The starting design is an antibody Fv, made of a VH and a VL chain, set against the putative catalytic core domain of a MazG NTP pyrophosphohydrolase from Bacillales.

Target: MHQVNKAVFEERERQNEKWGRQKHSYLRWYTILGEEVGEVAEALQQDMVNAKSTDADDLYKELIQVAAVASAFAEQVKSESKR

Starting design: VH: EVQLVQSGPELKKPGASVKVSCKASGYSFTYSLINWVRQAPGQGLEWMGWILINTRKTTYADDFKGRFVFSLDTSVSTAYLQISSLKAEDTAVYYCERYSRPDNWGQGTLVTVSS VL: DIQVTQSPSSLSASVGDRVTITCITSTDIGDLLNWYQQKPGKVPKLLISGADNLLPGVPSRFSGSGSGTDFTLTISSLQPEDVATYYCLQDADEPFTFGQGTKVEIK

Structure prediction before any mutation:
């Protein structure tokens, strides 16, 4: 658990350096998240029966990106519920 | 790599119908949202509404409720704008736009309505 | 519906000038105002999302600021390739609403 959660934290930092502090409508967050889920689906369509370590690395990376996007989206939702 | 390719220009008479296509490629179409935007000649951008691909749910701005219908053919990753009972004031460029980060725009489709 | 009033409708400036464009919304929209650039004969392009978030590849002379109802796009040093019409868009509530646009020209 800790190793994966650390990877999510590091991806959040990488995205903050690339995109800055992100604010989007919830609908735009939905489309951003959906794109990352589509990347997971693409990674799964590769031949997983004969999967190489690079194929598993691709799936892992896409899952980390999904989690990072969801984390950023959730952070915005939480910040907007504060007094 | 992301592309939205729209159908070509249309010349129509008042009262006719037109169907503009917007074919998407280079991204996952299923979990996305397409905005439709109108720009009359020499005028600003006007948001028409959106269609949510996965659910086919639509929302229209008030001026576009009725004669304007958004639809999809997900088997070919294509969104459509249909305009019925065309009027001269419908003359404009119609854009489809991938509502994302970054955005992507189709090249626009000029619809000309004249008698 | 949220009204968006963009000003000025047009401006003319010299290369190197600081250019400021404003959008004022009829209600508090938080940070959910976006800026688009449309060069002559081209399709629009998102420059800034969420009031101040510069998209990758957008030159750093572009910046956005504001929250609530008052928003500003600034070009710190106008360049010839910045000749375009600029639009703000609020996407806080449907219907989404564009400002009427600001045409920027070089003197």
């Amino acid at each position: 658990m800790h190793q994966v959660n650390k990877a999510v934290f590091e991806e959040r930092e990488r995205q903050n350096e690339k995109w800055g502090r992100q604010k989007h409508s919830y609908l735009r967050w939905y489309t951003i998240l959906g794109e990352e889920v589509g990347e997971v689906a693409e990674a799964l369509q590769q031949d997983m029966v004969n999967a190489k370590s690079t194929d598993a690395d691709d799936l892992y990376k896409e899952l980390i990106q999904v989690a990072a996007v969801a984390s950023a989206f959730a952070e915005q939702v939480k910040s907007e519920s504060k007094r | 790599e992301v592309q939205l390719v729209q159908s070509g220009p249309e010349l129509k008479k008042p009262g006719a119908s037109v169907k503009v296509s917007c074919k998407a490629s280079g991204y996952s179409f299923t979990y996305s949202l397409i905005n439709w935007v109108r720009q009359a000649p020499g005028q600003g951008l006007e948001w028409m509404g959106w269609i949510l691909i996965n659910t086919r749910k639509t929302t229209y701005a008030d001026d576009f409720k009725g004669r304007f219908v958004f639809s999809l053919d997900t088997s070919v990753s294509t969104a459509y704008l249909q305009i019925s009972s065309l009027k001269a004031e419908d003359t404009a460029v119609y854009y489809c736009e991938r509502y994302s980060r970054p955005d992507n725009w189709g090249q626009g489709t000029l619809v000309t309505v004249s008698s | 519906d949220i009204q968006v009033t963009q000003s000025p409708s047009s401006l003319s400036a010299s290369v190197g000038d600081r250019v400021t464009i404003t959008c004022i919304t009829s209600t508090d929209i938080g940070d959910l105002l976006n800026w688009y650039q449309q060069k002559p004969g081209k399709v629009p392009k998102l420059l800034i999302s969420g009031a101040d978030n510069l998209l990758p590849g957008v030159p750093s002379r572009f910046s956005g600021s504001g929250s609530g109802t008052d928003f500003t796009l600034t070009i710190s040093s106008l360049q010839p390739e910045d000749v375009a019409t600029y639009y703000c868009l609020q996407d806080a509530d449907e219907p989404f609403t564009f400002g009427q646009g600001t045409k920027v020209e070089i003197k």

The structures are modeled, so read every effect on binding as a prediction, not a measurement. Numbering is sequential along each chain. Binder residues carry VH or VL, and all others are the target's.

VH lies along the helix running from Leu27 to Glu35, where VH Arg98 forms a salt bridge with Glu35. VL covers Trp19 and the loop after it, and VL Asp91 pairs with Arg28. VH Tyr99 and VH Arg101, both in CDR-H3, span the two patches.

## Round 1: VL 54

Would VL L54Y hurt how this binder sticks to the target? No, likely no real effect. In CDR-L2, the leucine only grazes Trp19, and so does the tyrosine. The larger ring finds nothing more to rest on, and the starting design stays.

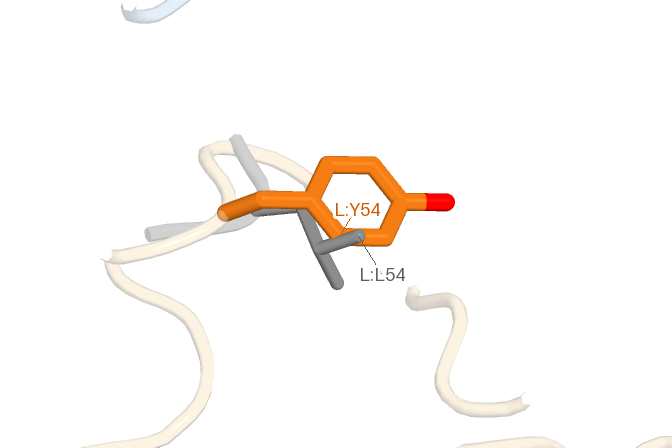
VL L54Y, with no target residue near enough to draw; close-ups show old side chains in gray, new ones in orange and target residues in blue. In every panel, a dashed line is a polar contact in that particular model; the text goes by what most predictions agree on, which may be fewer bonds.

## Round 2: VL 53

How does VL N53I change affinity for the target? It probably leaves it unchanged. The CDR-L2 asparagine hydrogen-bonds to the backbone of Trp19 and Arg21. Isoleucine has no polar group and leans on Arg21 instead, while VH gains packing on Thr31 and Glu35. These gains may offset the lost bonds. The change is not kept.

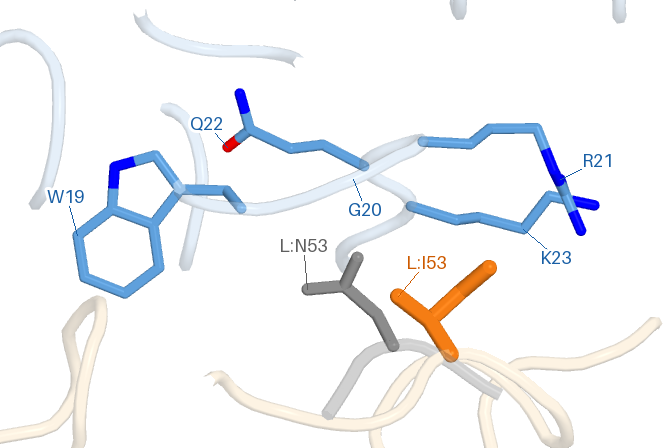
VL N53I beside the target stretch from Trp19 to Lys23.

## Round 3: VH 31 and VL 53

Any binding benefit from VH Y31T with VL N53Y? None. The pair is a predicted liability and is dropped. In CDR-H1, VH Thr31 gives up the tyrosine's packing on Val37 but hydrogen-bonds to the backbone of Gly34 and Glu35. VL Tyr53 keeps the bond to Trp19 and lies against Arg21, Gln22 and His24, while VL Leu32 loses His24. With contacts both gained and lost, the cause is unclear.

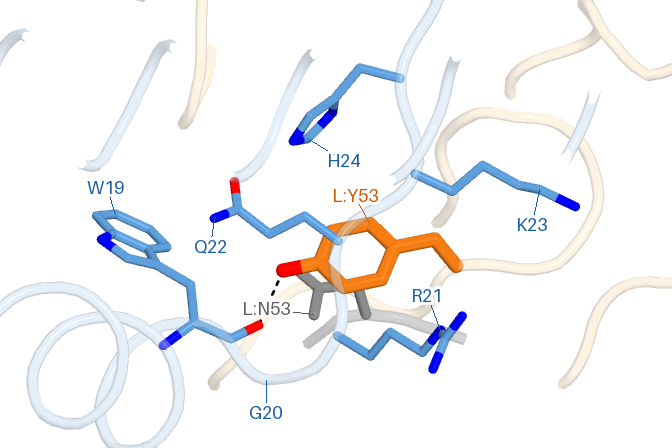
VL N53Y with target residues Trp19 through His24.

## Round 4: CDR-H1, CDR-H2 and the VL framework

Would VH Y31W/S32Y/L52V with VL S49R hurt binding? Yes, it's predicted to hurt badly, and the set is discarded. Beforehand, VH Tyr31 rests on Gly34 and Val37, VH Leu52 meets Tyr30, and the two serines just brush the target. Afterward, the binder has no reliable placement. The bulkier side chains may crowd the interface, but no single change can be blamed.

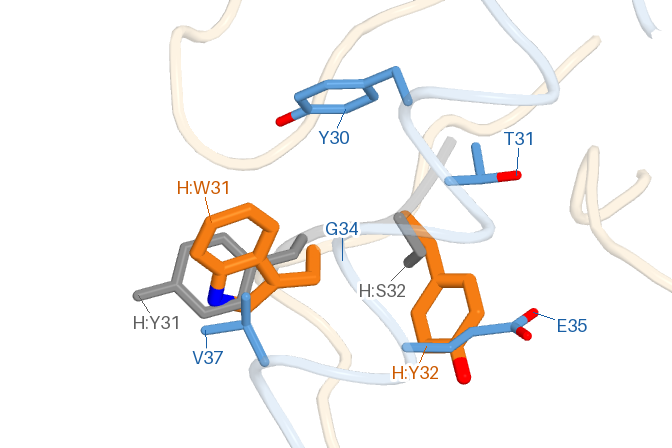
VH Y31W/S32Y near Tyr30, Thr31, Gly34, Glu35 and Val37.

## Round 5: VH 52

How does VH L52M change affinity? Probably very little. Methionine is flexible and hydrophobic, and it sits against Tyr30 as the CDR-H2 leucine does. Elsewhere, VL Leu32 gains Lys23 and VH Arg101 loses its hydrogen bond to Gln22. Leucine stays.

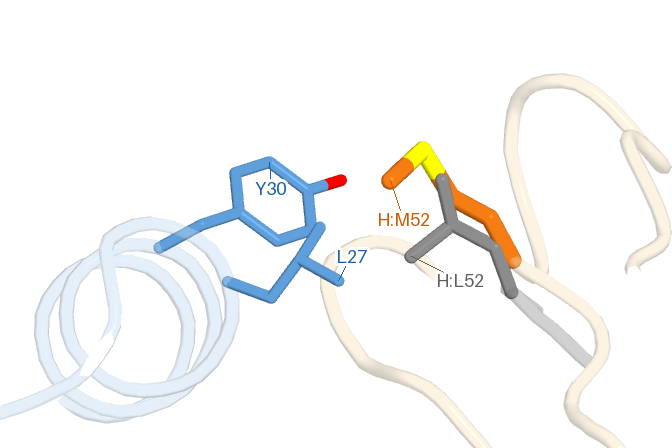
VH L52M next to Leu27 and Tyr30.

## Round 6: VL 96

Any binding benefit from VL F96W? No benefit and no harm are predicted. The CDR-L3 phenylalanine hardly reaches Leu27, whereas the larger tryptophan packs against it. However, the hydrogen bonds from VH Ser100 to Glu35 and from VL Asn53 to Trp19 disappear, perhaps canceling the gain. The starting design remains the best design so far.

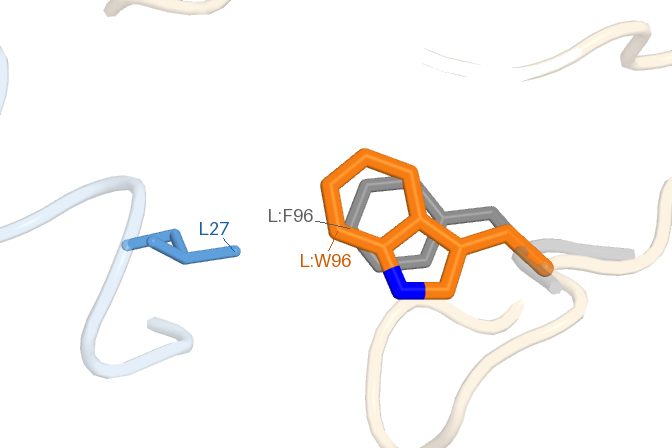
VL F96W and the target's Leu27.

## Round 7: CDR-H1, CDR-H3 and CDR-L1

Would VH Y31L/R98M/R101L with VL N34D hurt binding? Yes, a large loss is predicted, with no dependable bound arrangement. Methionine cannot replace the salt bridge from VH Arg98 to Glu35. Leucine cannot make VH Arg101's hydrogen bond to Gln22, and is shorter than the arginine that also reaches Trp19, His24 and Ile32. Losing these arginines is a plausible cause, though the changes near Gly34 and Arg28 may contribute. None is kept.

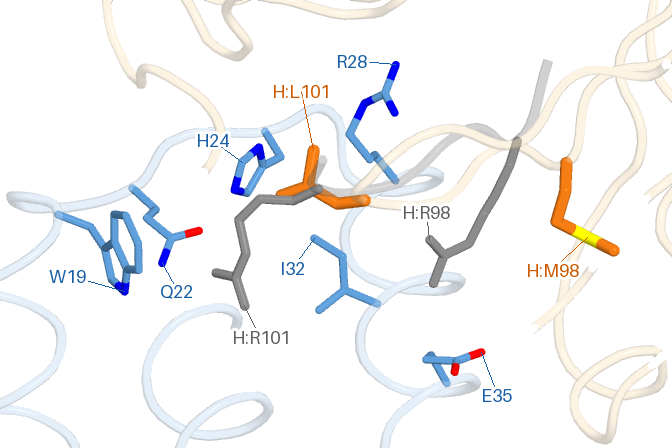
VH R98M/R101L among Trp19, Gln22, His24, Arg28, Ile32 and Glu35.

## Round 8: VH 28

How does VH S28Q change affinity? It probably raises it. The short CDR-H1 serine scarcely meets Gly38. Glutamine stretches along Glu35, Gly38 and Glu39 and hydrogen-bonds to Glu42. Nearby, VH Tyr31 shifts from Val37 to Gly38, and VH Ser32 settles against Glu35.

Glutamine seems suited to this acidic surface because it offers reach and a hydrogen-bond donor without negative charge. This becomes the best design so far.

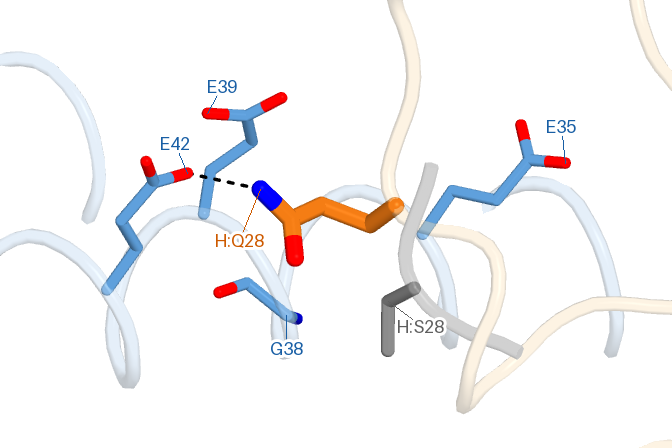
VH S28Q alongside Glu35, Gly38, Glu39 and Glu42.

## Round 9: VL 32

Any binding benefit from VL L32P? Likely no benefit and no harm. The CDR-L1 leucine covers His24 and Ser25, while the compact proline keeps only Ser25. VH Arg101 picks up His24 and VL Tyr36 hydrogen-bonds to Arg28, but VL Asp31 comes close to the like-charged Glu80. These shifts may balance out, and leucine is retained.

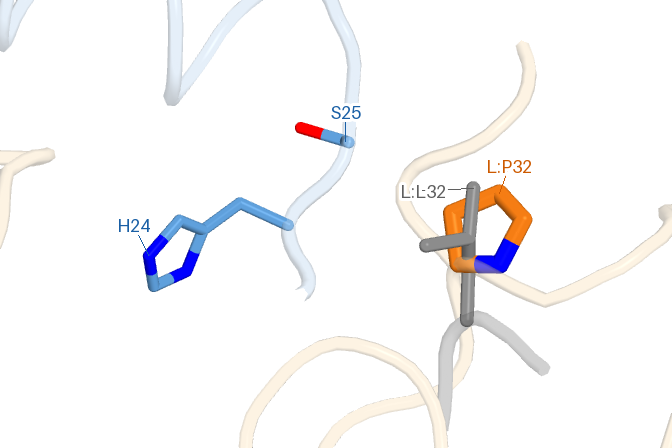
VL L32P beside His24 and Ser25.

## Round 10: VH 102 and VL 31

Would VH P102A with VL D31Y hurt binding? No, it should help, actually. Alanine in CDR-H3 touches Trp19 as the proline does. VL Tyr31 keeps the aspartate's packing on Lys23 but cannot form its salt bridge. VL Asp52 now pairs with Lys23, while VL Leu55 loses Trp19.

Removing a negative charge near Glu80 may be useful, but neither change is tested alone. Both enter the best design so far.

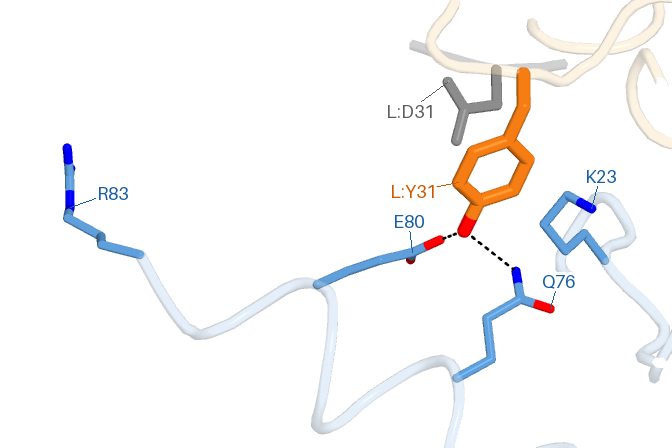
VL D31Y with Lys23, Gln76, Glu80 and Arg83.

## Round 11: CDR-H3, CDR-L1 and CDR-L2

How does VH Y99H with VL Y31K/L32F/G50E change affinity? It probably lowers it sharply, and the set is dropped. The original residues line the surface from Lys23 to Thr31, and with their replacements the model finds no convincing fit. Histidine shortens the reach of VH Tyr99, lysine brings positive charge toward Lys23, and phenylalanine and glutamate add bulk by the loop. Any of these could contribute.

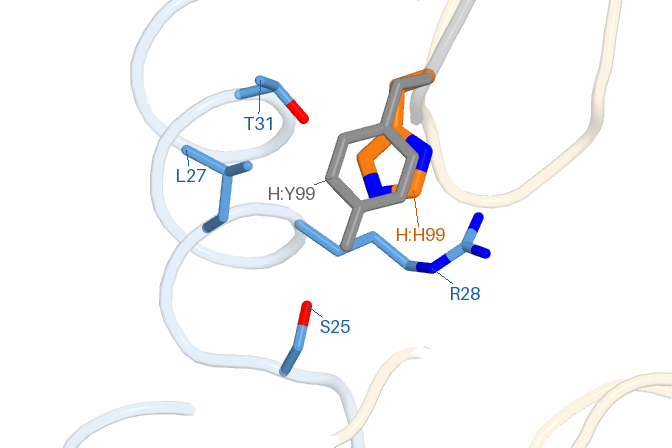
VH Y99H with Ser25, Leu27, Arg28 and Thr31.

## Round 12: Across the VH loops

Any binding benefit from VH T30K/Y31N/I53V/S100N? Yes, a predicted benefit. In CDR-H3, VH Asn100 preserves the serine's hydrogen bond to Glu35 and its backbone bond to Arg28, and adds packing on Ile32. VH Asn31 keeps Gly34 but lets go of Gly38. VH positions 30 and 53 make no lasting contact before or after. Elsewhere, VH Arg101 hydrogen-bonds to Gln15 and VL Leu55 regains Trp19.

A fuller fit at VH 100 is one possible explanation, but the credit belongs to the group. All four changes join the best design so far.

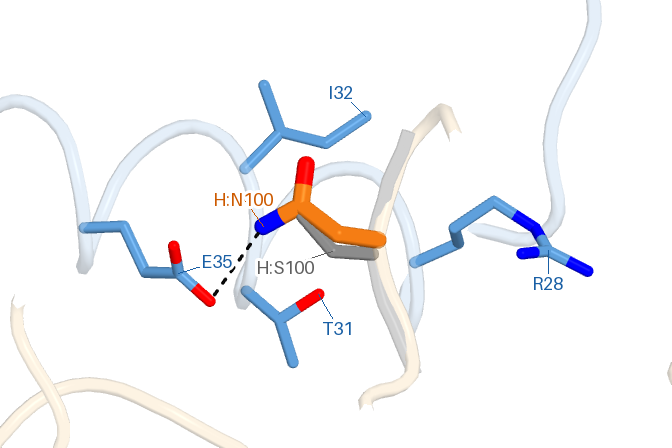
VH S100N among Arg28, Thr31, Ile32 and Glu35.

## Round 13: VH 99

Would VH Y99N hurt binding? Yes, it's predicted to hurt. The tyrosine lays its ring against Leu27 and Arg28 and hydrogen-bonds to Ser25. Asparagine keeps the backbone bond to Thr31 and adds a hydrogen bond to Arg28, but loses the packing and the link to Ser25. A small polar group seems a poor substitute for the ring, so tyrosine stays.

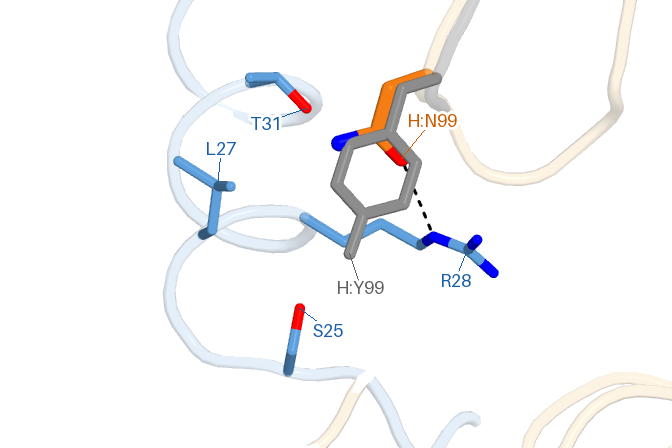
VH Y99N facing Ser25, Leu27, Arg28 and Thr31.

## Round 14: VL 56

How does VL P56D change affinity? It probably lowers it. The CDR-L2 proline nestles against Lys18 and Trp19, while aspartate only skims them and forms no salt bridge with the lysine. VH Asn100 gains a bond to Thr31, but VH Ala102 loses Trp19, and the bonds from VH Arg101 to Gln15 and VL Gly50 to Lys23 vanish. This patch appears to prefer nonpolar packing, and proline is kept.

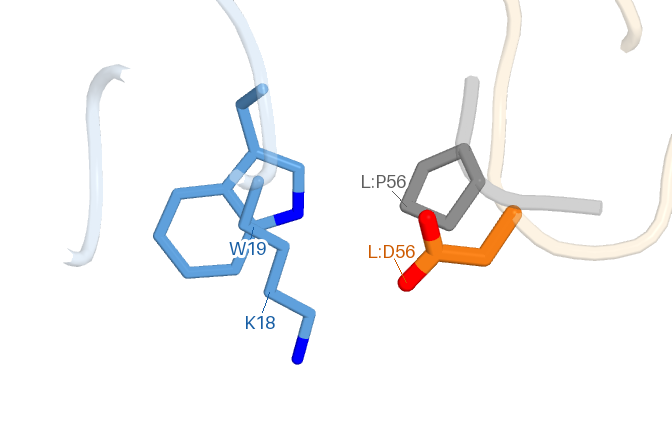
VL P56D near Lys18 and Trp19.

## Round 15: VL 91

Any binding benefit from VL D91E? Neither benefit nor harm is expected. Both acids form the salt bridge from CDR-L3 to Arg28. The longer glutamate also touches Ser25, while VH Gln28 loses its packing on Glu35. Either length seems to serve, and the best design so far stands.

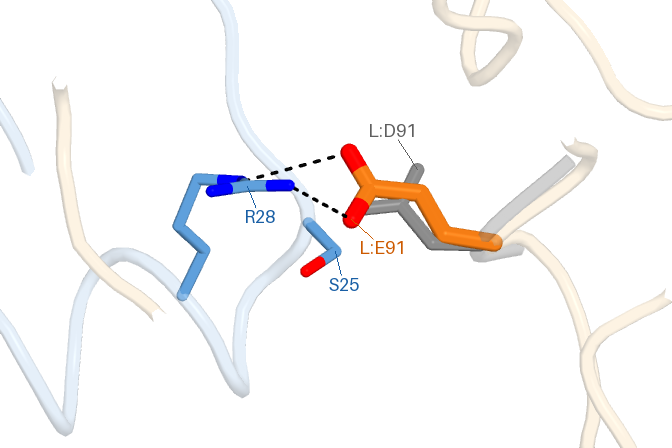
VL D91E with Ser25 and Arg28.

## What this target wants

The best design overall comes from round 12. It carries VH S28Q/T30K/Y31N/I53V/S100N/P102A and VL D31Y, and is predicted to bind far better than the start.

Final design: VH: EVQLVQSGPELKKPGASVKVSCKASGYQFKNSLINWVRQAPGQGLEWMGWILVNTRKTTYADDFKGRFVFSLDTSVSTAYLQISSLKAEDTAVYYCERYNRADNWGQGTLVTVSS VL: DIQVTQSPSSLSASVGDRVTITCITSTDIGYLLNWYQQKPGKVPKLLISGADNLLPGVPSRFSGSGSGTDFTLTISSLQPEDVATYYCLQDADEPFTFGQGTKVEIK

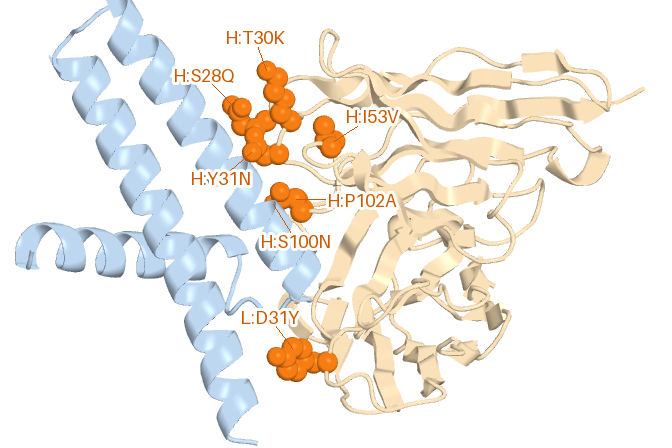
The whole final complex, with the target in pale blue, the binder in pale orange and side chains that differ from the start as orange spheres.

The predictions favor an interface centered on CDR-H3. Tyrosine at VH 99 covers Leu27 and Arg28, arginine at VH 98 and asparagine at VH 100 engage Glu35, and arginine at VH 101 reaches Gln15, Trp19 and Gln22. A longer hydrogen-bond donor at VH 28 extends the contact to Glu42, and glutamine there is the only gain traced to a single change.

Around this center, the modeled interface has VH Leu33 and VH Trp50 on Leu27, leucine or methionine at VH 52 on Tyr30, and either acid at VL 91 against Arg28. Trp19 is covered by the nonpolar VH Ala102, VL Leu55 and VL Pro56. In the final model, VL Asp52 pairs with Lys23, and VL Tyr31 packs on that lysine while hydrogen-bonding to Gln76 and Glu80.

The predictions argue against trading the ring at VH 99 for a small polar group or putting aspartate at VL 56. They also suggest caution about removing both CDR-H3 arginines or enlarging several interface residues at once, although that evidence comes only from grouped changes.